# Substitutions in a nanobody directed at a DUF7674 protein

The site on this DUF7674 domain-containing protein from Bacillaceae posed a problem of mixed chemistry. Its helices displayed aromatic rings, which favour burial, beside charged groups, which are costly to remove from water. Structures and outcomes alike came from computation, not experiment.

Target sequence: MITKQNVIPLLKEACPSFEPSEEVDLNDKDELQHELSRVAGHLISLEYNGQLQREPDVFEAIEQLYIEGEADVKEAVTTGLFQAMHEMIIDQQISPEEIGMLLKPHSLKWWKTIDHFSENSGEQ

Starting nanobody: EVQLVESGGGLVQPGRSLTLSCAASGFTLSTLFVGWYRQAPGKQRELVAAIVGNRTNYADSVKGRFTISRDNAKNSIYLQMNSLRPEDTALYYCAALVPREQALYWGQGTQVTVSS

Predicted complex (target, then binder):
Amino acid sequence: MITKQNVIPLLKEACPSFEPSEEVDLNDKDELQHELSRVAGHLISLEYNGQLQREPDVFEAIEQLYIEGEADVKEAVTTGLFQAMHEMIIDQQISPEEIGMLLKPHSLKWWKTIDHFSENSGEQ
Amino acid sequence: EVQLVESGGGLVQPGRSLTLSCAASGFTLSTLFVGWYRQAPGKQRELVAAIVGNRTNYADSVKGRFTISRDNAKNSIYLQMNSLRPEDTALYYCAALVPREQALYWGQGTQVTVSS
């Protein structure tokens, strides 16, 4: 099982361009969630620049977090990473499907679930 | 065991108000993604309102008329529905996403009928 303290190192290994914050207590739920929102910002910046599809290791890492993560890790990925990414794509005019096309099966299931909860367009 | 139980539905005249309630058991709402959905006959279930973290989301058709709220002390979620219209007629469902459990829970629904 992947623990909270291992989440950011795993994502950094999969996405070397991400620069982790200094002096973050990764065992603290709120600090981990905040750091994951920084990962979200980095990934959405890559998508905006057309570069995210070149980082396949990061999608495998996210999948492993959902498969092998402890309950707190799964919660943090959902609330810290995916929720933050979903909020950012609205501001950047990126469709949820563009992100979904890059995700593996388990992470894609939860990405779609968040999309349904966060979508408030009456036309869709 | 997680349960969501809706109440407060009924038959009302257009322009009137109703408050729906959703009582949760088996988990604490303060850490959840929660929302109200509705399904009219022959239509797909659609989001009405949701609380996601510290943000609220509303369908365009209900903005300004409906308000979602959460009372953590009562472990409950509410939907205040003002200025009701016939097109608001639907079965209303409470839903909760529990990320720690990788689970989405639904209530059984409460009927709202807006008719003269």

Numbering ran sequentially along each chain, without an antibody scheme. Each candidate was made from, and compared with, the best design so far, and substitutions were kept only where stated.

## 1. Y58→W/R100→S

Binder Y58 in CDR2 had no steady contact, while R100 in CDR3 lay against target A71 and formed salt bridges with D72 and E75. After both substitutions, predicted affinity was lower. No reliable pose emerged, though the loss of positive charge was a plausible cause.

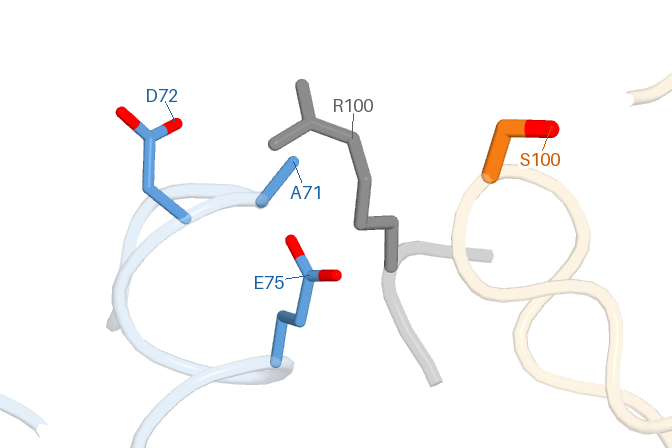
R100→S overlaid on the earlier pose, with the old side chain gray, the new one orange and target A71, D72 and E75 blue. The close-ups each come from a single predicted structure, whose polar contacts are dashed; the discussion ignores those that don't recur across predictions.

## 2. R100→T

The binder was changed only at the arginine paired with target D72 and E75. What followed was impaired binding in the model. The pose was uncertain, but a short, neutral threonine could not have replaced those salt bridges.

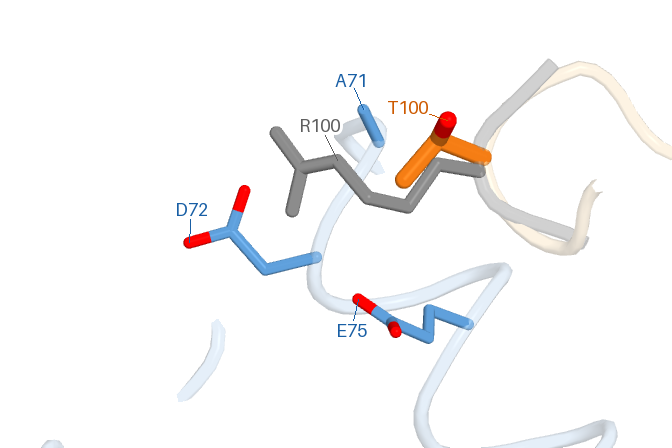
R100→T overlaid on the earlier pose, beside target A71, D72 and E75.

## 3. A96→K

Lysine was assessed in place of CDR3 residue A96, which grazed target F117. The computed verdict was a loss. Its placement was unresolved, and there may have been no room for a long, charged chain.

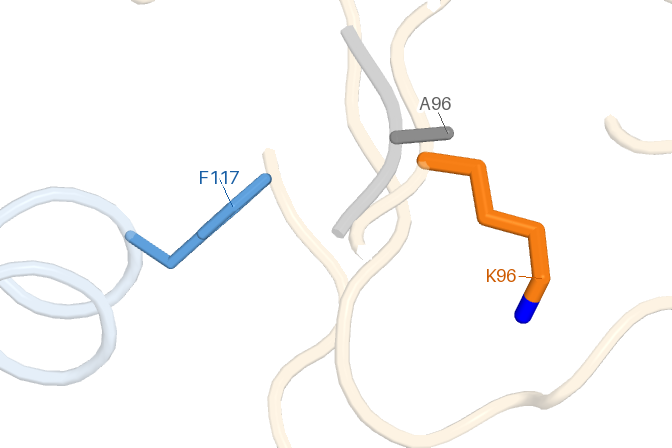
A96→K beside target F117.

## 4. Q102→Y

Tyrosine replaced CDR3 residue Q102, which rested against target K74 and W110. The model indicated a weaker interface. It gave no dependable pose, and the rigid ring perhaps fitted poorly.

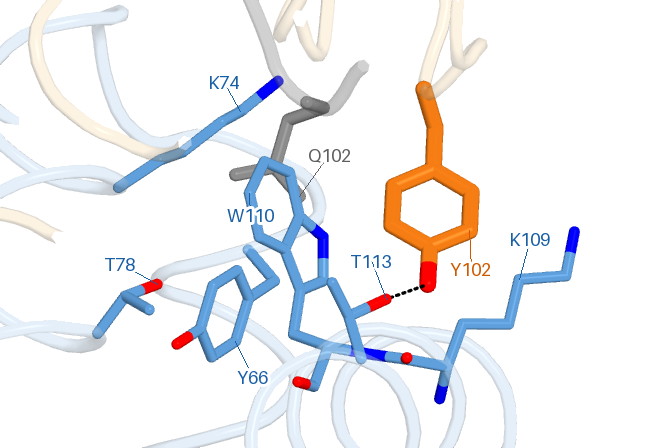
Q102→Y near target Y66, K74 and W110.

## 5. F33→E/L97→I

Binder F33 in CDR1 touched target T78, Q83 and F117, and L97 in CDR3 touched target W110, T113 and F117. After the substitutions, expected affinity was lower. The geometry was uncertain; either a buried carboxylate or the altered branching could have been responsible.

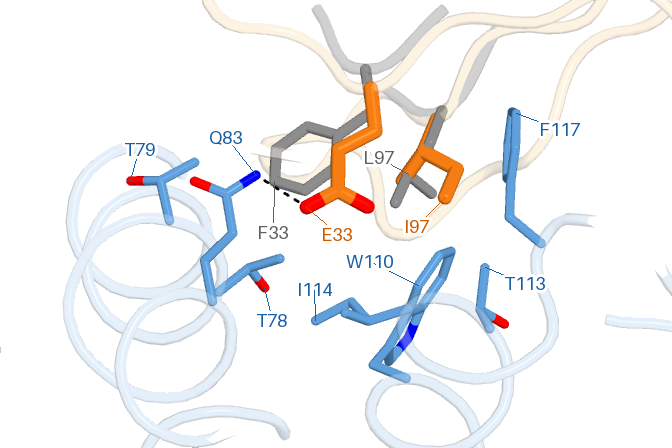
F33→E/L97→I among target T78, Q83, W110 and F117.

## 6. F33→I/Q102→L

The binder was changed at F33, against target T78, Q83 and F117, and at Q102, against target K74 and W110. A large enhancement of predicted binding followed, and both substitutions were kept.

Binder I33 retained only target F117, while binder L102 added target Y66 to K74 and W110. Target F117 also gained binder L47 as a neighbour and lost binder L97. Leucine probably suited the two rings and the lysine's hydrocarbon stem, although the credit could not be divided between the substitutions.

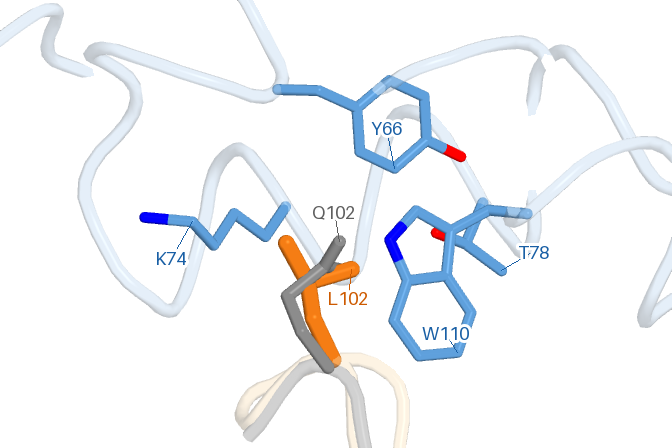
Q102→L among target Y66, K74 and W110.

## 7. L97→F

Phenylalanine was assessed at binder L97, which now touched target W110 and T113. The computed verdict was a gain, and F97 was carried forward. It kept the same partners, perhaps covering the tryptophan more fully. Elsewhere, binder L47 reached target H116, and binder A95 left target F117.

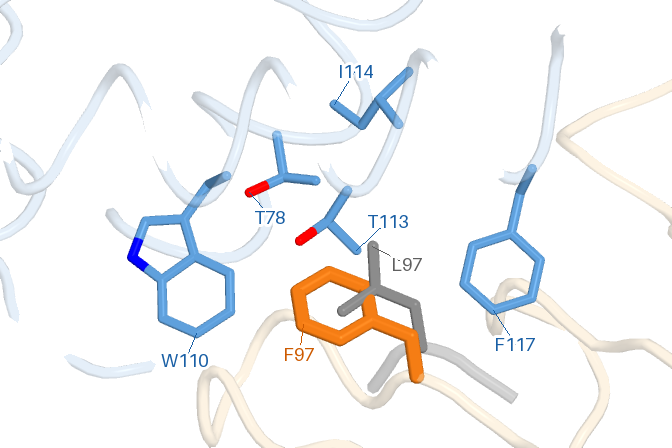
L97→F beside target W110 and T113.

## 8. L104→W

Tryptophan replaced CDR3 residue L104, which lay against target F117. The model indicated a much weaker interface. No pose could be trusted, but the indole was plausibly too bulky.

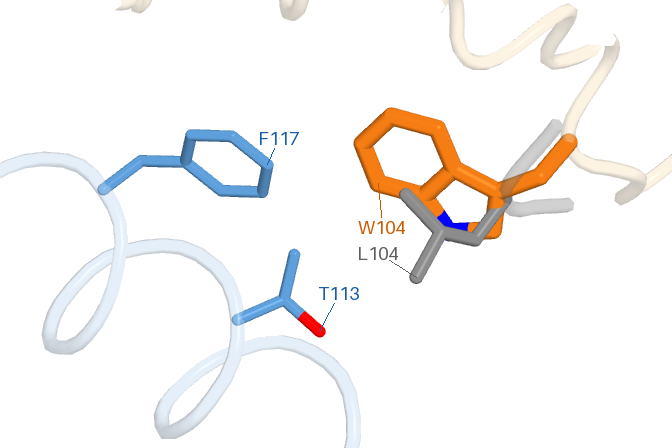
L104→W beside target T113 and F117.

## 9. T31→N/L32→A

In CDR1, T31 only brushed target E75, and L32 had no steady partner. After the substitutions, predicted affinity was higher, making this the best design so far. Binder N31 lay against target E75 and hydrogen-bonded to it, whereas binder A32 made no lasting contact. An amide donating to a carboxylate offered a likely explanation, though neither substitution was tested alone.

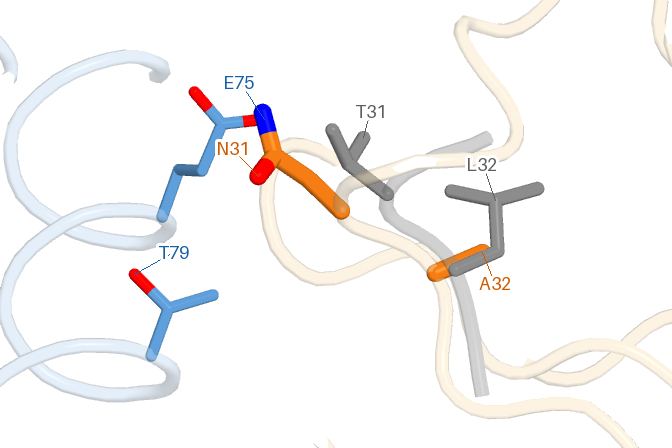
T31→N/L32→A near target E75 and T79.

## 10. R100→T/L102→K

The binder was changed at R100, paired with target D72 and E75 though near target K29, and at L102, against target Y66, K74 and W110. Severe impairment was predicted. The pose was unresolved, but the candidate presumably lost its salt bridges and brought a like charge towards target K74.

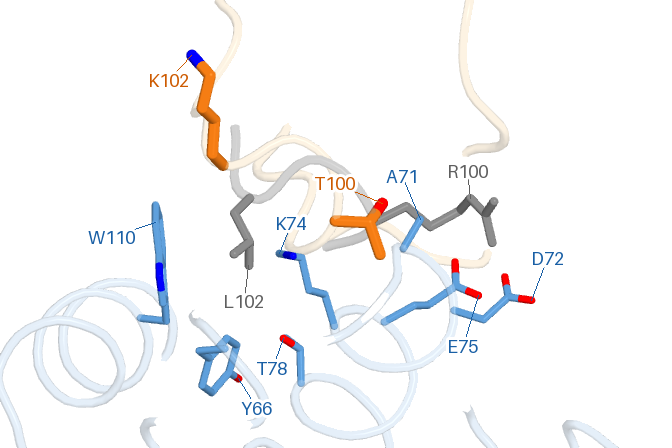
R100→T/L102→K overlaid on the earlier pose, near target D72, K74, E75 and W110.

## 11. V52→N/R55→F

Substitutions were assessed in CDR2 at V52, which touched target Q83 and F117, and R55, which touched target E87. The computed verdict was a loss. Binder N52 hydrogen-bonded to target Q83 and S118, and binder F55 met target E87 and Q124. These contacts perhaps failed to offset the lost valine packing and a broken hydrogen bond between binder Y37 and target H116.

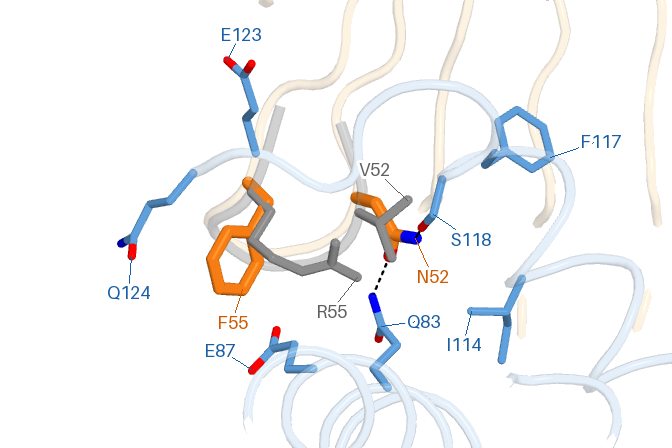
V52→N/R55→F near target Q83, E87, S118 and Q124.

## 12. N57→R/F97→I

Binder N57 in CDR2 hydrogen-bonded to the backbone of target S118, and binder F97 rested on target W110 and T113. In the model, replacing both greatly weakened the interface. Binder R57 only skimmed the target, and binder Y37 lost its bond to target H116. Although binder I97 added target I114 and F117, this apparently did not compensate for the missing ring and hydrogen bonds.

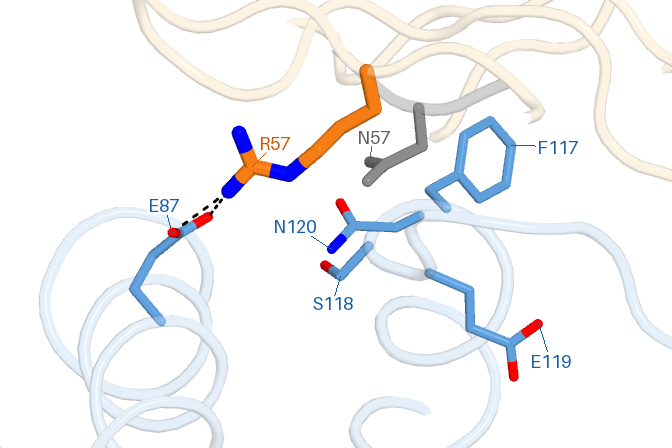
N57→R near target E87, F117, S118 and N120.

## 13. N31→D/I33→N

Binder N31 hydrogen-bonded to target E75, and binder I33 touched target F117. After the substitutions, predicted affinity was far lower. Binder D31 faced the like charge of target E75, while binder N33 bonded to target Q83. Target F117 lost its packing with binder positions 33, 37 and 47, so repulsion and poorer burial may both have contributed.

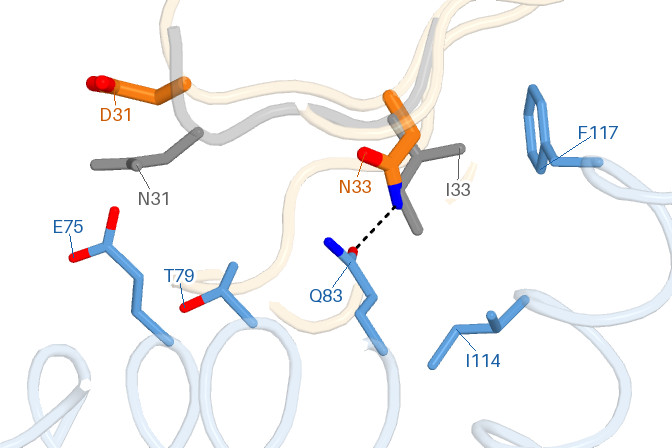
N31→D/I33→N near target E75, Q83 and F117.

## 14. P99→R/R100→L

The binder was changed at P99, against target E75 and T78, and at R100, the partner of target D72 and E75. Modelled binding was greatly impaired. No reliable pose resulted. The shifted arginine may have missed the acids, and removing proline may have loosened CDR3.

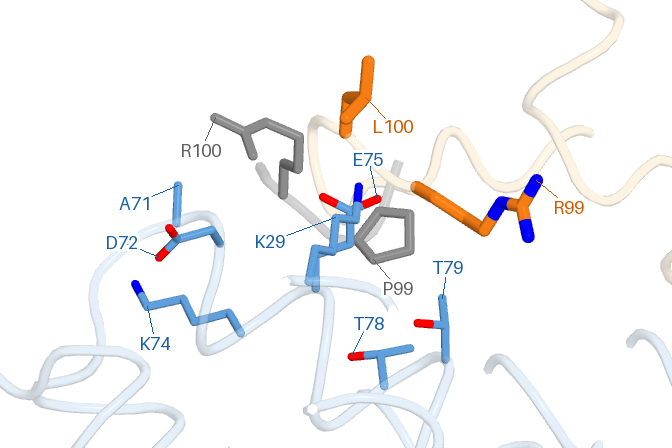
P99→R/R100→L near target D72, E75 and T78.

## 15. V34→M/A59→Y

Substitutions were assessed at binder V34 and A59, which grazed target F117 and N120 respectively. The computed verdict was roughly neutral, and neither was kept. The new side chains made no steady contact, and binder N31 lost its hydrogen bond to target E75 without evident cost.

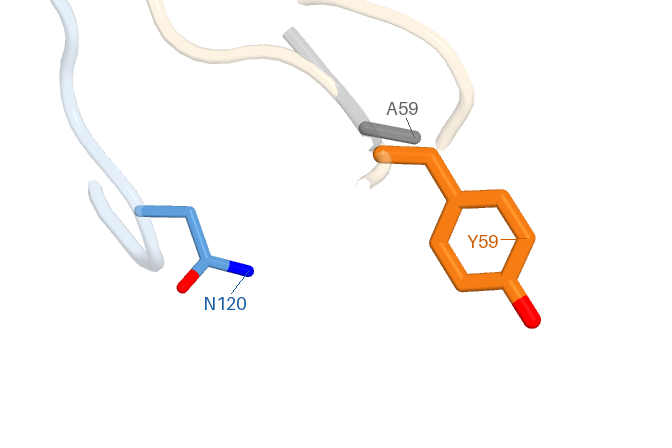
A59→Y near target N120.

## 16. T28→S/E101→S

Serines replaced T28 in CDR1 and E101 in CDR3, neither of which steadily touched the target. The model left the interface about as strong, and the best design so far stood. The serines also lacked partners, which probably explained the indifference.

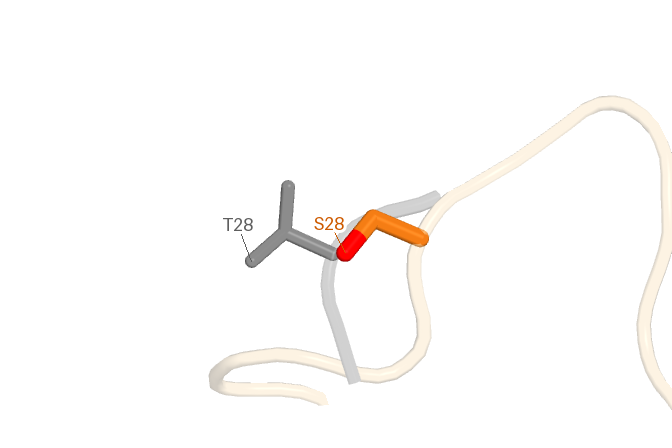
T28→S, with no target residue close enough to draw.

## 17. L29→I/V52→T

Binder L29 had no steady contact, while binder V52 touched target Q83 and F117. After the substitutions, expected affinity was lower. Binder T52 kept target F117, lost Q83 and hydrogen-bonded to S118, while binder N54 and R55 gained hydrogen bonds to target E87. These contacts did not readily explain the decline.

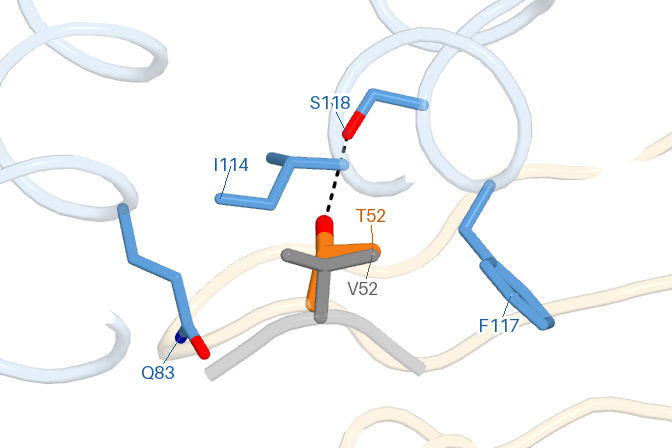
V52→T near target Q83, F117 and S118.

## 18. I33→N/F97→L

The binder was changed at I33, against target F117, and F97, against target W110 and T113. A large impairment of predicted binding followed. Binder N33 again bonded to target Q83, and binder L97 touched target W110 and F117. Binder N31 and V52 lost target E75 and Q83 respectively. Added polarity and a missing ring probably degraded the nonpolar centre.

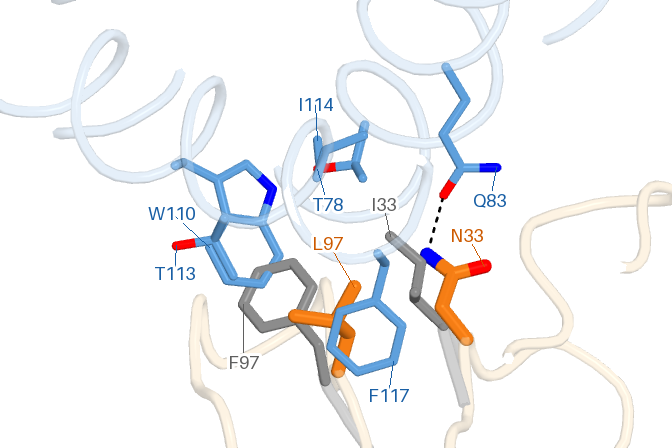
I33→N/F97→L among target Q83, W110, T113 and F117.

## 19. L102→E

Glutamate was assessed at binder L102, which lay against target Y66, K74 and W110. The computed verdict was a loss. Binder E102 formed a salt bridge with target K74 and a hydrogen bond to W110 but gave up Y66, and binder P99 left target E75. The polar bonds presumably did not repay the lost packing and the cost of desolvating a carboxylate.

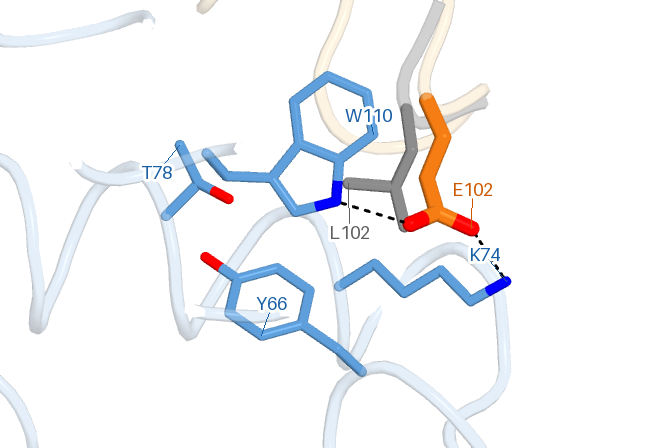
L102→E among target Y66, K74 and W110.

## The final design and the preferences of the site

The best design overall was candidate 9, carrying T31→N/L32→A/F33→I/L97→F/Q102→L. It was predicted to bind far better than the starting nanobody, through a confidently modelled interface.

Final sequence: EVQLVESGGGLVQPGRSLTLSCAASGFTLSNAIVGWYRQAPGKQRELVAAIVGNRTNYADSVKGRFTISRDNAKNSIYLQMNSLRPEDTALYYCAAFVPRELALYWGQGTQVTVSS

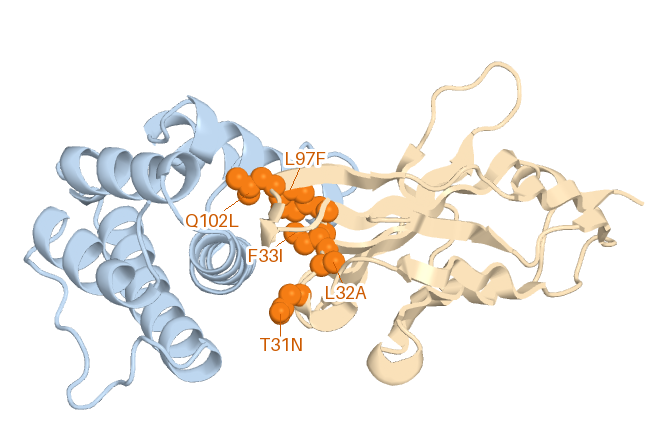
The final complex, with the target pale blue, the binder pale orange and side chains differing from the start as orange spheres.

The predictions favoured nonpolar cover for the target's aromatic residues. Binder I33, Y37, L47, A50, V52 and L104 surrounded target F117. Against target W110, binder position 97 preferred phenylalanine to leucine, and position 102 did best with leucine, which also reached target Y66.

Around this centre, they favoured matched polar groups, most clearly binder R100 facing target D72 and E75. Hydrogen bonds from binder N31, Y37 and N57 to target E75, H116 and S118 respectively were present in the best design, although their separate worth was not established.

The predictions argued against removing binder R100, adding large rings at binder positions 102 or 104, and introducing K96 or E102. Paired substitutions also cautioned against polar residues at binder positions 33 and 52, and against an acid at 31. New polar bonds generally brought no predicted benefit when they displaced nonpolar packing.